# Side-chain substitutions in a nanobody against a YolD-like protein

The target is a YolD-like family protein from Bacillales, possibly a single domain of it. The site is a patch of β-strands with an adjoining loop, where aromatic side chains lie among charged ones.

Target sequence: MQKSYTRWHGLFVSEHPSPATDEPIIDPQPLLSASERRDIHEMLAIAFERKCPVFIQSWQDRHFHYHRGTIRQIDEEQEILIYLDPFGEWPLSLNTITSVHMLE

Starting nanobody: QVQLVEYGGGSVQAGGYLRLSCVASGSVHSINAMGWYRQAPGKERELVASITRLGYTNYADSVKGRFTISRDNAKNTVYLQMNSLKPEDTAVYYCAALIYSLGSTIYWGQGTQVTVSS

This is the structural model for those sequences.
């Protein structure tokens, strides 16, 4: 198992007033119920069908990440979606998604 | 606020190489993706390469295999390595940063000129 913990000092790193400690800053992983996961799946499917832009929160590598764009593809077998934003089309693992909002 | 400053532009012969860098400052923790756009005279600004917070990259078809985007988080810097340069690559290159926490806002650098002579 590769140890890939990286202390991020700048780009893509949350800024906090730091006490004099060396402890890393991480976001606690959310525990989603089965019904919350079903609601997420349903909202993604609706947004994809309607071509409605979405705002998505995911949890990966001990941090929340944010994604905004239009869903271009949902692949249930590979458990990914592809979304489009101004910088390109990007994969996002379905099992990392913690919330979804349709933007209208 | 995010400020972006580009470095590394210049003139080179076809077949040569250049490396651009973009140093970000300010609220850099809010950046969801960074990239490079370019604009040649009389043309619209076009995406060249981009990199996300998660490390995914994207390239315009015209530069695939020749250009590489990368980052150094300790230096708040994103790089564009440009190899096998062609006269068609001549343009002003702009660093761009995408922030979703302020809506869908794109911040731009001042641009750096790249000129490729045949």
């Amino acid at each position: 198992m590769q140890k890939s913990y990286t202390r991020w000092h700048g780009l893509f790193v949350s800024e906090h007033p730091s006490p004099a400690t060396d402890e890393p800053i991480i976001d606690p992983q959310p525990l989603l119920s089965a019904s919350e996961r079903r609601d997420i799946h349903e909202m993604l499917a609706i947004a994809f069908e309607r071509k409605c832009p979405v705002f998505i929160q995911s949890w990966q590598d001990r941090h929340f990440h944010y994604h905004r764009g239009t869903i271009r593809q949902i692949d249930e077998e590979q458990e990914i979606l592809i979304y489009l934003d101004p910088f390109g089309e990007w994969p996002l693992s379905l099992n990392t998604i913690t919330s979804v909002h349709m933007l209208e | 606020q995010v400020q972006l400053v580009e470095y590394g532009g210049g003139s080179v012969q076809a077949g040569g190489y250049l490396r651009l860098s973009c140093v970000a400052s300010g609220s850099v923790h809010s950046i969801n993706a960074m990239g490079w756009y370019r604009q040649a005279p009389g043309k619209e600004r076009e995406l060249v390469a981009s990199i996300t917070r998660l490390g995914y990259t994207n390239y315009a078809d015209s530069v695939k295999g020749r250009f590489t985007i990368s980052r150094d988080n300790a230096k708040n810097t994103v790089y564009l390595q440009m190899n096998s340069l062609k006269p068609e690559d001549t343009a002003v290159y702009y660093c761009a940063a995408l922030i979703y926490s302020l809506g869908s806002t794109i911040y731009w650098g001042q641009g750096t000129q790249v000129t490729v002579s045949s």

All structures and binding effects described here come from prediction, not measurement. Residues are numbered sequentially along each chain, not by an antibody scheme.

At the outset, the binder's Ala33, Tyr37, Leu47, Ser50, Ala96 and Leu98 surround Phe87 in the target's loop. CDR2 lies against the target's Trp90 and Pro91, CDR3 reaches its Tyr66–Arg68 strand, and several residues meet its N-terminal region. Each round is built on, and compared with, the best design so far, the baseline.

## Round 1: leucine in place of Tyr100

In terms of predicted binding, leucine in place of Tyr100 in CDR3 leaves the nanobody about on par with the baseline, and it is not adopted. Tyrosine lies against the target's Tyr66, His67 and Arg68 and hydrogen-bonds to its Asp85. Leucine keeps the packing without the bond, which suggests that covering this strand matters more than the hydroxyl does.

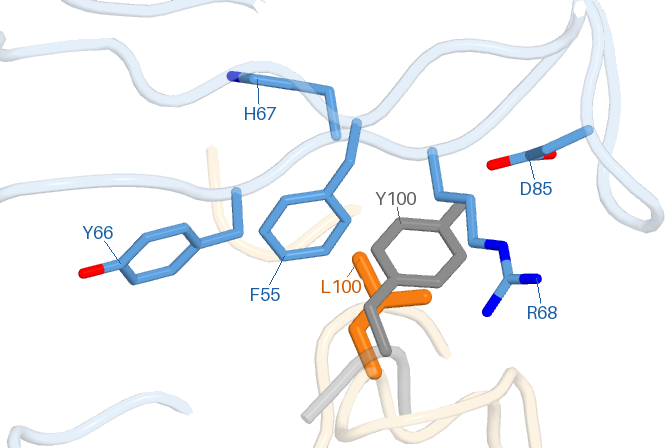
Leucine (orange) in place of the binder's Tyr100 (gray), with target residues in blue, including Tyr66, His67, Arg68 and Asp85. Here and below, any dashes link polar atoms that lie close in one sampled model; only those that persist from model to model count as bonds in the text.

## Round 2: alanine in place of Asn32, threonine in place of Asn58

Once alanine replaces Asn32 in CDR1 and threonine replaces Asn58 in CDR2, the predicted interaction weakens, so the baseline stands. Asn32 only grazes the target's Phe12 and Tyr66, whereas Asn58 hydrogen-bonds to the target's Phe87 backbone and rests on its Trp90. Threonine may be too short for that role, but the variant cannot be placed reliably, and either substitution could be responsible.

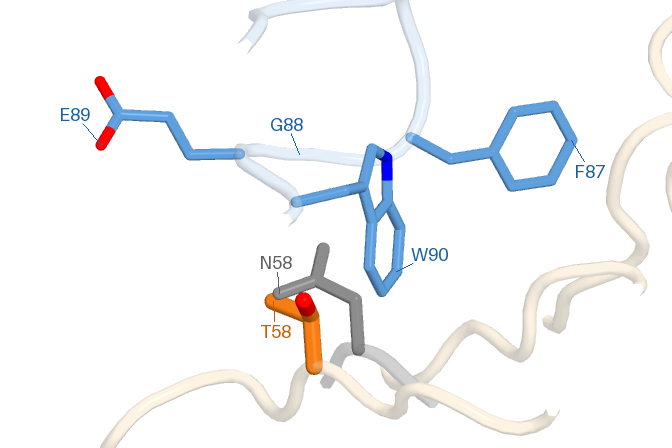
Threonine in place of Asn58, beside the target's Phe87 through Trp90.

## Round 3: alanine in place of Asn32, lysine in place of Tyr100

With alanine in place of Asn32 and lysine in place of Tyr100, the binder is expected to bind less tightly, and neither is kept. No dependable pose emerges. Lysine would trade a broad ring for a positive charge near the target's Arg68, a plausible penalty, though the alanine shared with round 2 may also contribute.

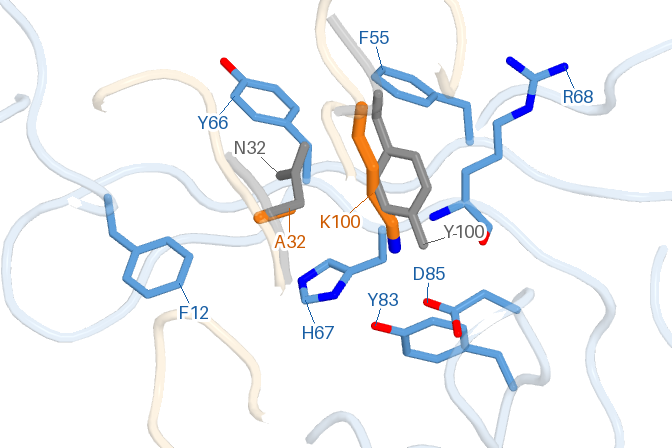
Alanine in place of Asn32 and lysine in place of Tyr100, laid onto the earlier pose near the target's Phe12, Tyr66, Arg68 and Asp85.

## Round 4: phenylalanine in place of Asn58

With phenylalanine in place of Asn58, predicted binding stays put, as does the baseline. The hydrogen bond to the target's Phe87 backbone goes, and the ring settles against its Gly88 and Trp90. The binder's Leu98 also loses the target's Pro86. New packing may offset these losses, so the bond appears replaceable.

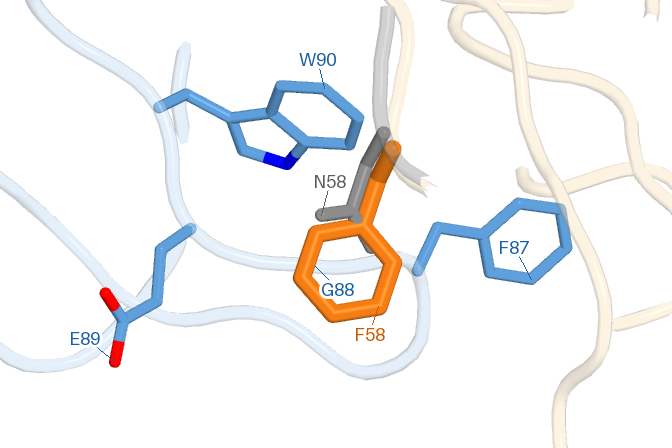
Phenylalanine in place of Asn58, with the target's Phe87, Gly88, Glu89 and Trp90.

## Round 5: phenylalanine in place of Tyr56, valine in place of Ile106

The model says that phenylalanine in place of Tyr56 with valine in place of Ile106 weakens the interface, and the pair is dropped. In the baseline, Tyr56 in CDR2 covers the target's Trp90 and Pro91, and Ile106 in CDR3 touches its Pro86. Removing a hydroxyl and a methyl group could loosen either contact, but without a trustworthy pose the cause stays open.

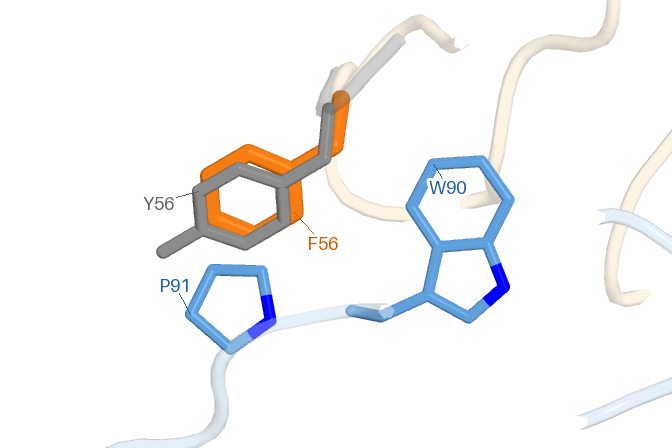
Phenylalanine in place of Tyr56, beside the target's Trp90 and Pro91.

## Round 6: leucine in place of Met34, threonine in place of Ser104

Leucine in place of Met34 with threonine in place of Ser104 is predicted to make little difference to binding, so the baseline holds. In CDR1, leucine meets the target's Leu11 as methionine did. In CDR3, serine's packing against the target's Arg68 gives way to a hydrogen bond from threonine, which also touches the target's Pro86. The binder's Asn76 gains packing on Leu11, while its Tyr100 loses the target's Tyr66. These small changes may cancel.

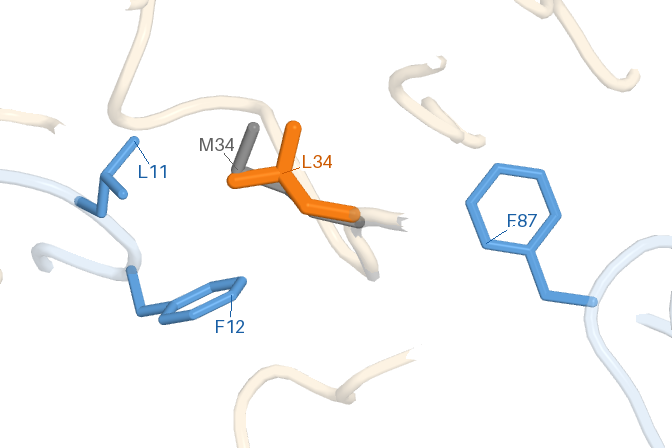
Leucine in place of Met34, with the target's Leu11, Phe12 and Phe87.

## Round 7: leucine in place of Gly103

In terms of modelled binding, leucine in place of Gly103 in CDR3 makes the binder inferior to the baseline, and glycine stays. Glycine merely brushes the target's Arg68, and the variant's placement is uncertain, so contacts explain little. The loop may need glycine's backbone freedom or lack room for a bulky side chain.

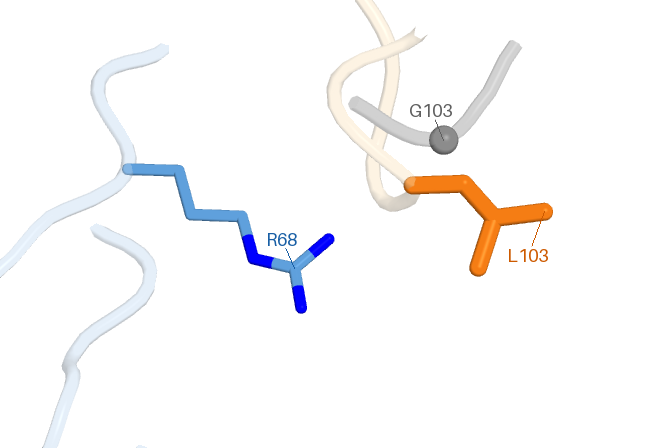
Leucine in place of Gly103, near the target's Arg68.

## Round 8: isoleucine in place of Tyr56

Once isoleucine is introduced in place of Tyr56, the modelled interaction weakens, and the substitution is set aside. There is no reliable pose to inspect, but a β-branched side chain probably cannot match the flat face that tyrosine offers the target's Trp90 and Pro91. Hydrophobicity alone seems insufficient here.

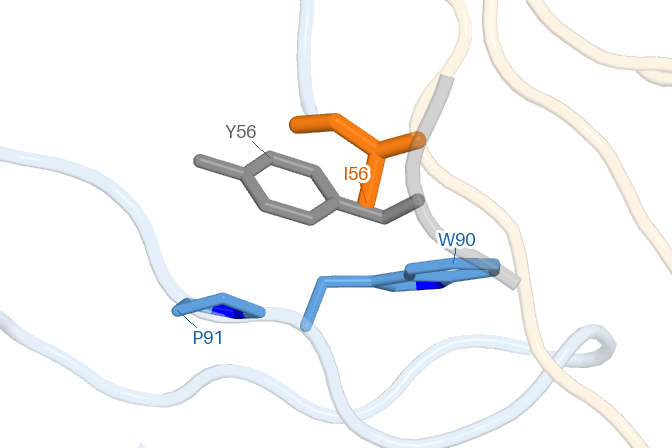
Isoleucine in place of Tyr56, with the target's Trp90 and Pro91.

## Round 9: phenylalanine in place of Leu98

With phenylalanine in place of Leu98 in CDR3, the binder is expected to bind less tightly, so leucine remains. Leucine fits against the target's Asp85, Pro86 and Phe87, while the variant finds no convincing arrangement. A larger, rigid ring may crowd the space that receives this loop.

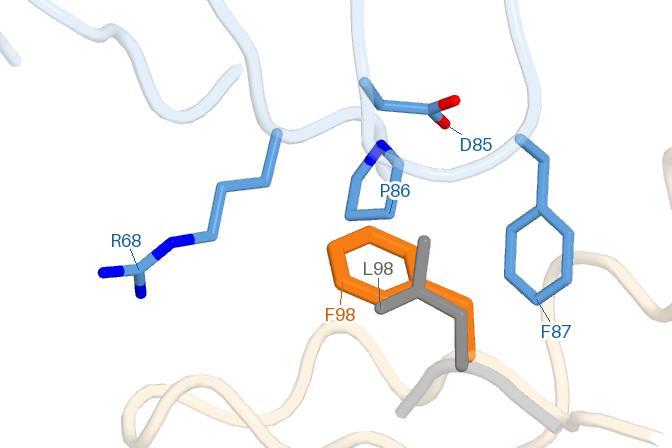
Phenylalanine in place of Leu98, near the target's Arg68, Asp85, Pro86 and Phe87.

## Round 10: lysine in place of Arg53

With lysine in place of Arg53 in CDR2, computed binding stays about level, and arginine is retained. Both long, positive side chains lean on the target's Phe12. The target's Arg68 gains hydrogen bonds to the binder's Ser104 and Leu102 backbone, without evident benefit.

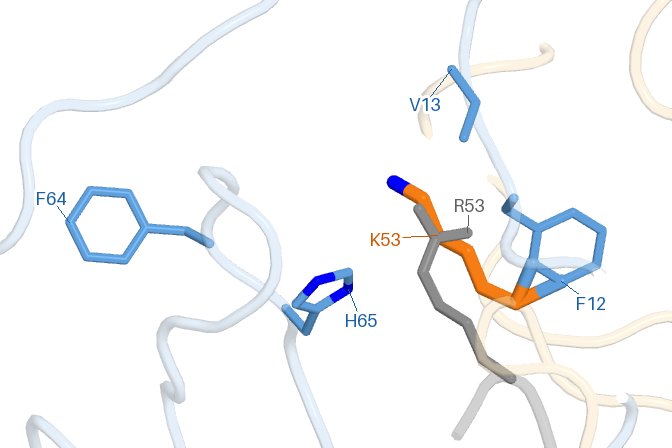
Lysine in place of Arg53, with the target's Phe12, Val13, Phe64 and His65.

## Round 11: leucine in place of Ile31, arginine in place of Tyr100

The model says that leucine in place of Ile31 with arginine in place of Tyr100 weakens the interface, and both are discarded. Ile31 in CDR1 scarcely reaches the target's Leu11 and Phe12, and the new contacts cannot be read with confidence. As in round 3, a positive charge would approach the target's Arg68. Repulsion would fit with neutral leucine being tolerated at position 100, but neither charged residue is tested alone.

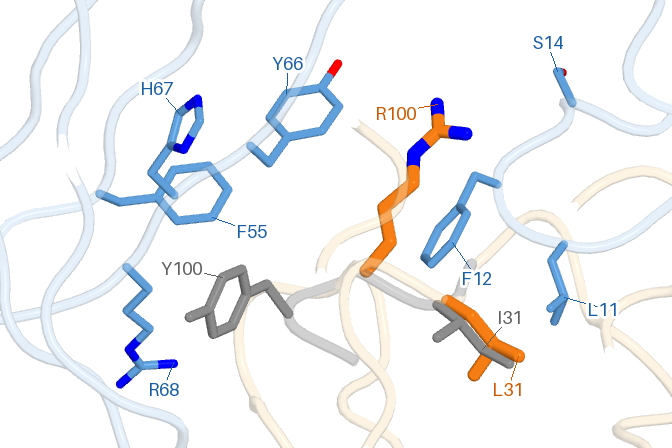
Leucine in place of Ile31 and arginine in place of Tyr100, laid onto the earlier pose near the target's Leu11, Phe12, Tyr66 and Arg68.

## Round 12: threonine in place of Ser50, tryptophan in place of Ser101

Threonine in place of Ser50 with tryptophan in place of Ser101 is predicted to improve binding, and this design becomes the baseline. In CDR2, threonine keeps serine's packing on the target's Phe87 and the hydrogen bond to its backbone. Position 101 in CDR3 has no consistent target contact before or after.

The pose shifts, taking the binder's Met34 off the target's Leu11, and the binder's Arg53 and Arg71 off the target's Phe12. Threonine's methyl group may fill space near Phe87, or tryptophan may reshape CDR3, but the contacts do not settle it.

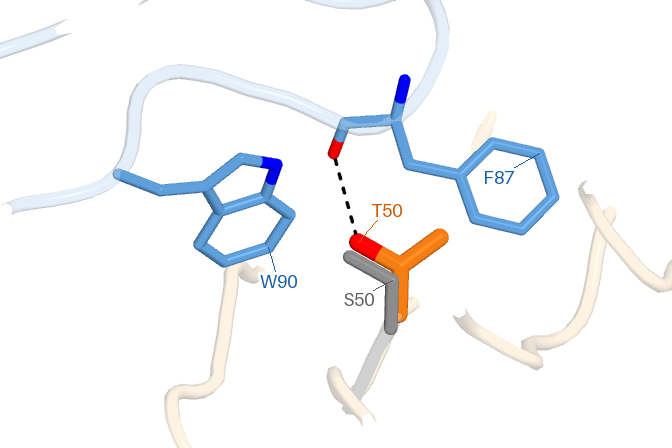
Threonine in place of Ser50, beside the target's Phe87 and Trp90.

## Round 13: lysine in place of Tyr56

In terms of predicted binding, lysine in place of Tyr56 makes the binder far inferior to the baseline, which is unchanged. Tyrosine's seat on the target's Trp90 and Pro91 gives way to an ill-defined pose. A flexible, charged chain is likely a poor partner for those rings, reinforcing the aromatic preference that isoleucine suggested.

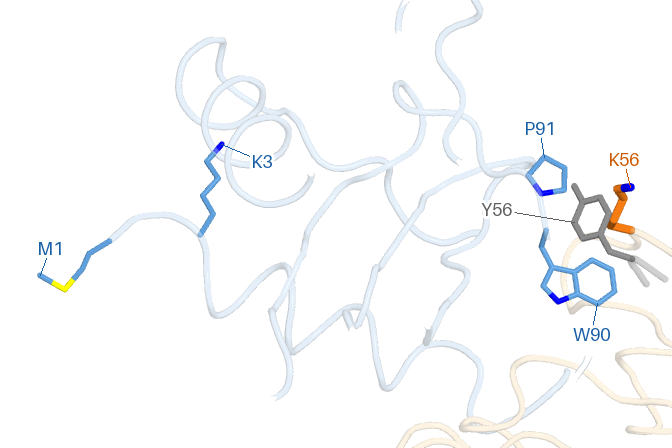
Lysine in place of Tyr56, with the target's Met1, Lys3, Trp90 and Pro91.

## Round 14: asparagine in place of Thr52

Once asparagine is introduced in place of Thr52 in CDR2, the predicted interaction strengthens greatly, giving a new baseline. Both residues touch the target's Trp90, but the binder repositions. Its Thr50 now reaches Trp90, while its Asn58 leaves that ring to meet the target's Gly88 and hydrogen-bond to the backbone of neighbouring Glu89.

In CDR3, Tyr100 loses a backbone hydrogen bond to the target's Arg68, and Ser104 loses contact with the target's Pro86. The benefit therefore looks indirect: removing threonine's β-branch may let CDR2 sit better along the target's loop.

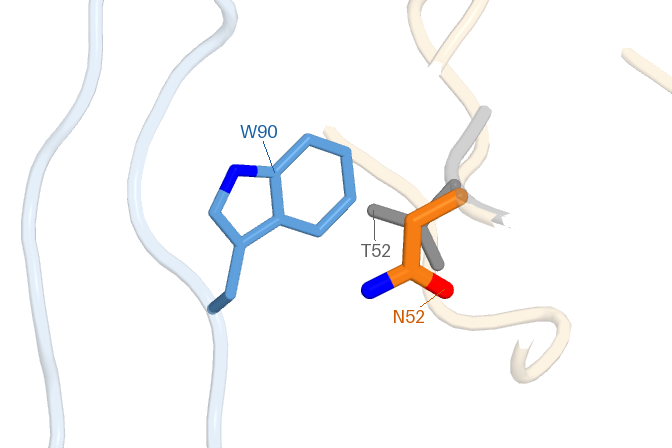
Asparagine in place of Thr52, next to the target's Trp90.

## Round 15: phenylalanine in place of Tyr56, leucine in place of Ser104

With phenylalanine in place of Tyr56 and leucine in place of Ser104, the binder is expected to bind more tightly, and both enter the baseline. Phenylalanine preserves the contacts with the target's Trp90 and Pro91. Where serine only skimmed the target's Arg68, leucine packs against both Arg68 and Pro86, and the binder's Tyr100 regains its backbone bond to that arginine.

Leucine suits a proline ring and the nonpolar stem of an arginine, although its contribution is not isolated. The same phenylalanine appeared in round 5, with a different partner and baseline and the opposite outcome.

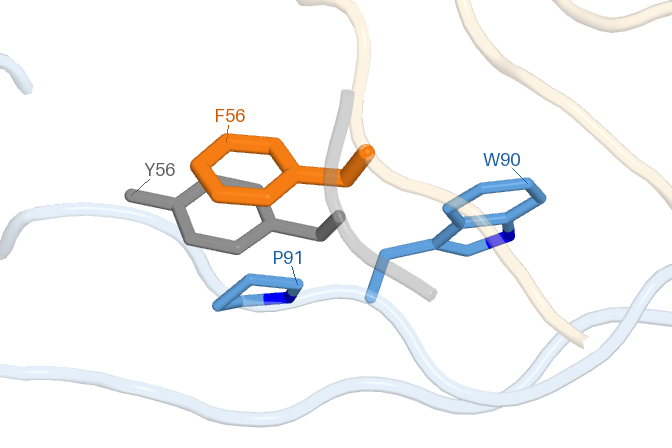
Phenylalanine in place of Tyr56, alongside the target's Trp90 and Pro91.

## Round 16: tyrosine in place of Phe56, glutamate in place of Leu104

With tyrosine in place of Phe56 and glutamate in place of Leu104, predicted binding goes down, and neither is carried forward. Both positions keep their target partners, and the binder's Met34 and Asn76 gain packing on the target's Leu11. Glutamate shows no salt bridge to the target's Arg68. Its charge may be costly near the target's Pro86 and Asp85, though the restored hydroxyl could also matter.

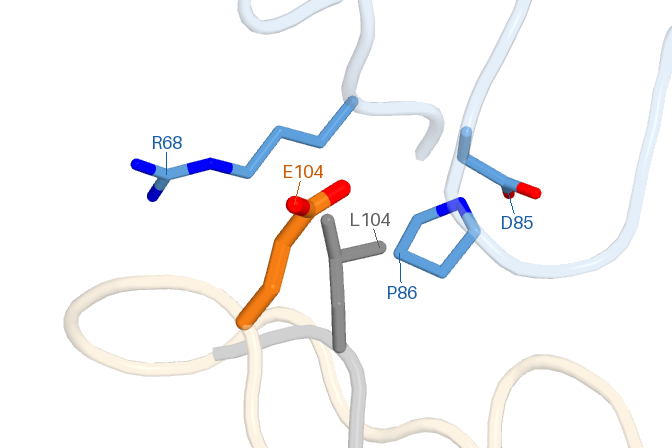
Glutamate in place of Leu104, with the target's Arg68, Asp85 and Pro86.

## Round 17: tyrosine in place of Leu98

The model says that tyrosine in place of Leu98 weakens the interface severely, so leucine stays. Tyrosine still touches the target's Asp85 through Phe87, but the pose moves. The binder's Asn58 loses its bond to the Phe87 backbone, and its Tyr100 leaves the target's His67 and Arg68 for Phe55. A new hydrogen bond from the binder's Asn32 to the target's Tyr66 backbone evidently does not compensate. Together with round 9, this suggests an aromatic ring is too bulky here.

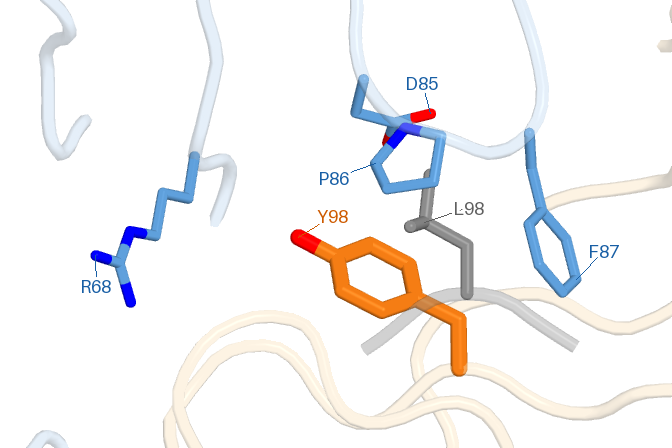
Tyrosine in place of Leu98, near the target's Arg68, Asp85, Pro86 and Phe87.

## Round 18: glycine in place of Ser30, valine in place of Leu54

Glycine in place of Ser30 with valine in place of Leu54 is predicted to impair binding, and the baseline is kept. Position 30 in CDR1 makes no lasting target contact either way. Leu54 in CDR2 reaches the target's Gln60 and His65, and the shorter valine loses both. That is the likelier cause, though glycine might also loosen CDR1.

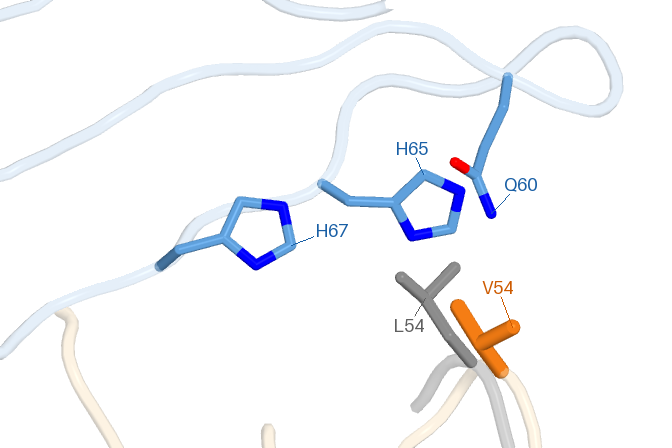
Valine in place of Leu54, with the target's Gln60, His65 and His67.

## The resulting design and what the target wants

The best design overall comes from round 15: QVQLVEYGGGSVQAGGYLRLSCVASGSVHSINAMGWYRQAPGKERELVATINRLGFTNYADSVKGRFTISRDNAKNTVYLQMNSLKPEDTAVYYCAALIYWLGLTIYWGQGTQVTVSS

It carries threonine in place of Ser50, asparagine in place of Thr52, phenylalanine in place of Tyr56, tryptophan in place of Ser101 and leucine in place of Ser104. It is predicted to bind far better than the starting nanobody, through a confidently modelled interface.

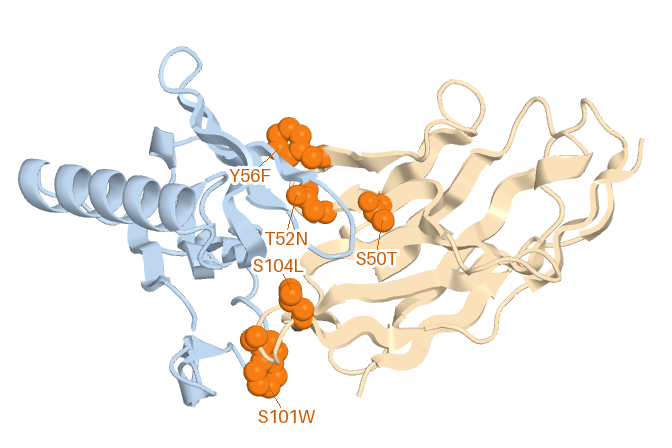
The whole final complex, with the target pale blue, the binder pale orange and side chains that differ from the start as orange spheres.

The predictions favor a binder that encloses the target's Pro86 and Phe87 and covers its Trp90, while the initial N-terminal contacts appear dispensable. The binder's Ala33, Leu47, Ala96, Leu98 and Ile106 supply a small or aliphatic lining, and its Tyr37, Thr50 and Asn58 hydrogen-bond to the target's backbone. Of these, positions 33, 37, 47 and 96 are never varied.

In CDR2, the predictions favor asparagine at 52, the clearest single gain, along with an aromatic ring at 56 and probably leucine's reach at 54. In CDR3 they favor leucine at 98, a sizeable uncharged residue at 100 and glycine at 103. Support for Thr50, Trp101 and a nonpolar residue at 104 comes only from paired substitutions.

They argue against aromatic bulk at the binder's position 98, isoleucine or lysine at 56, and leucine at 103. More tentatively, they also disfavor positive charge at 100 and negative charge at 104.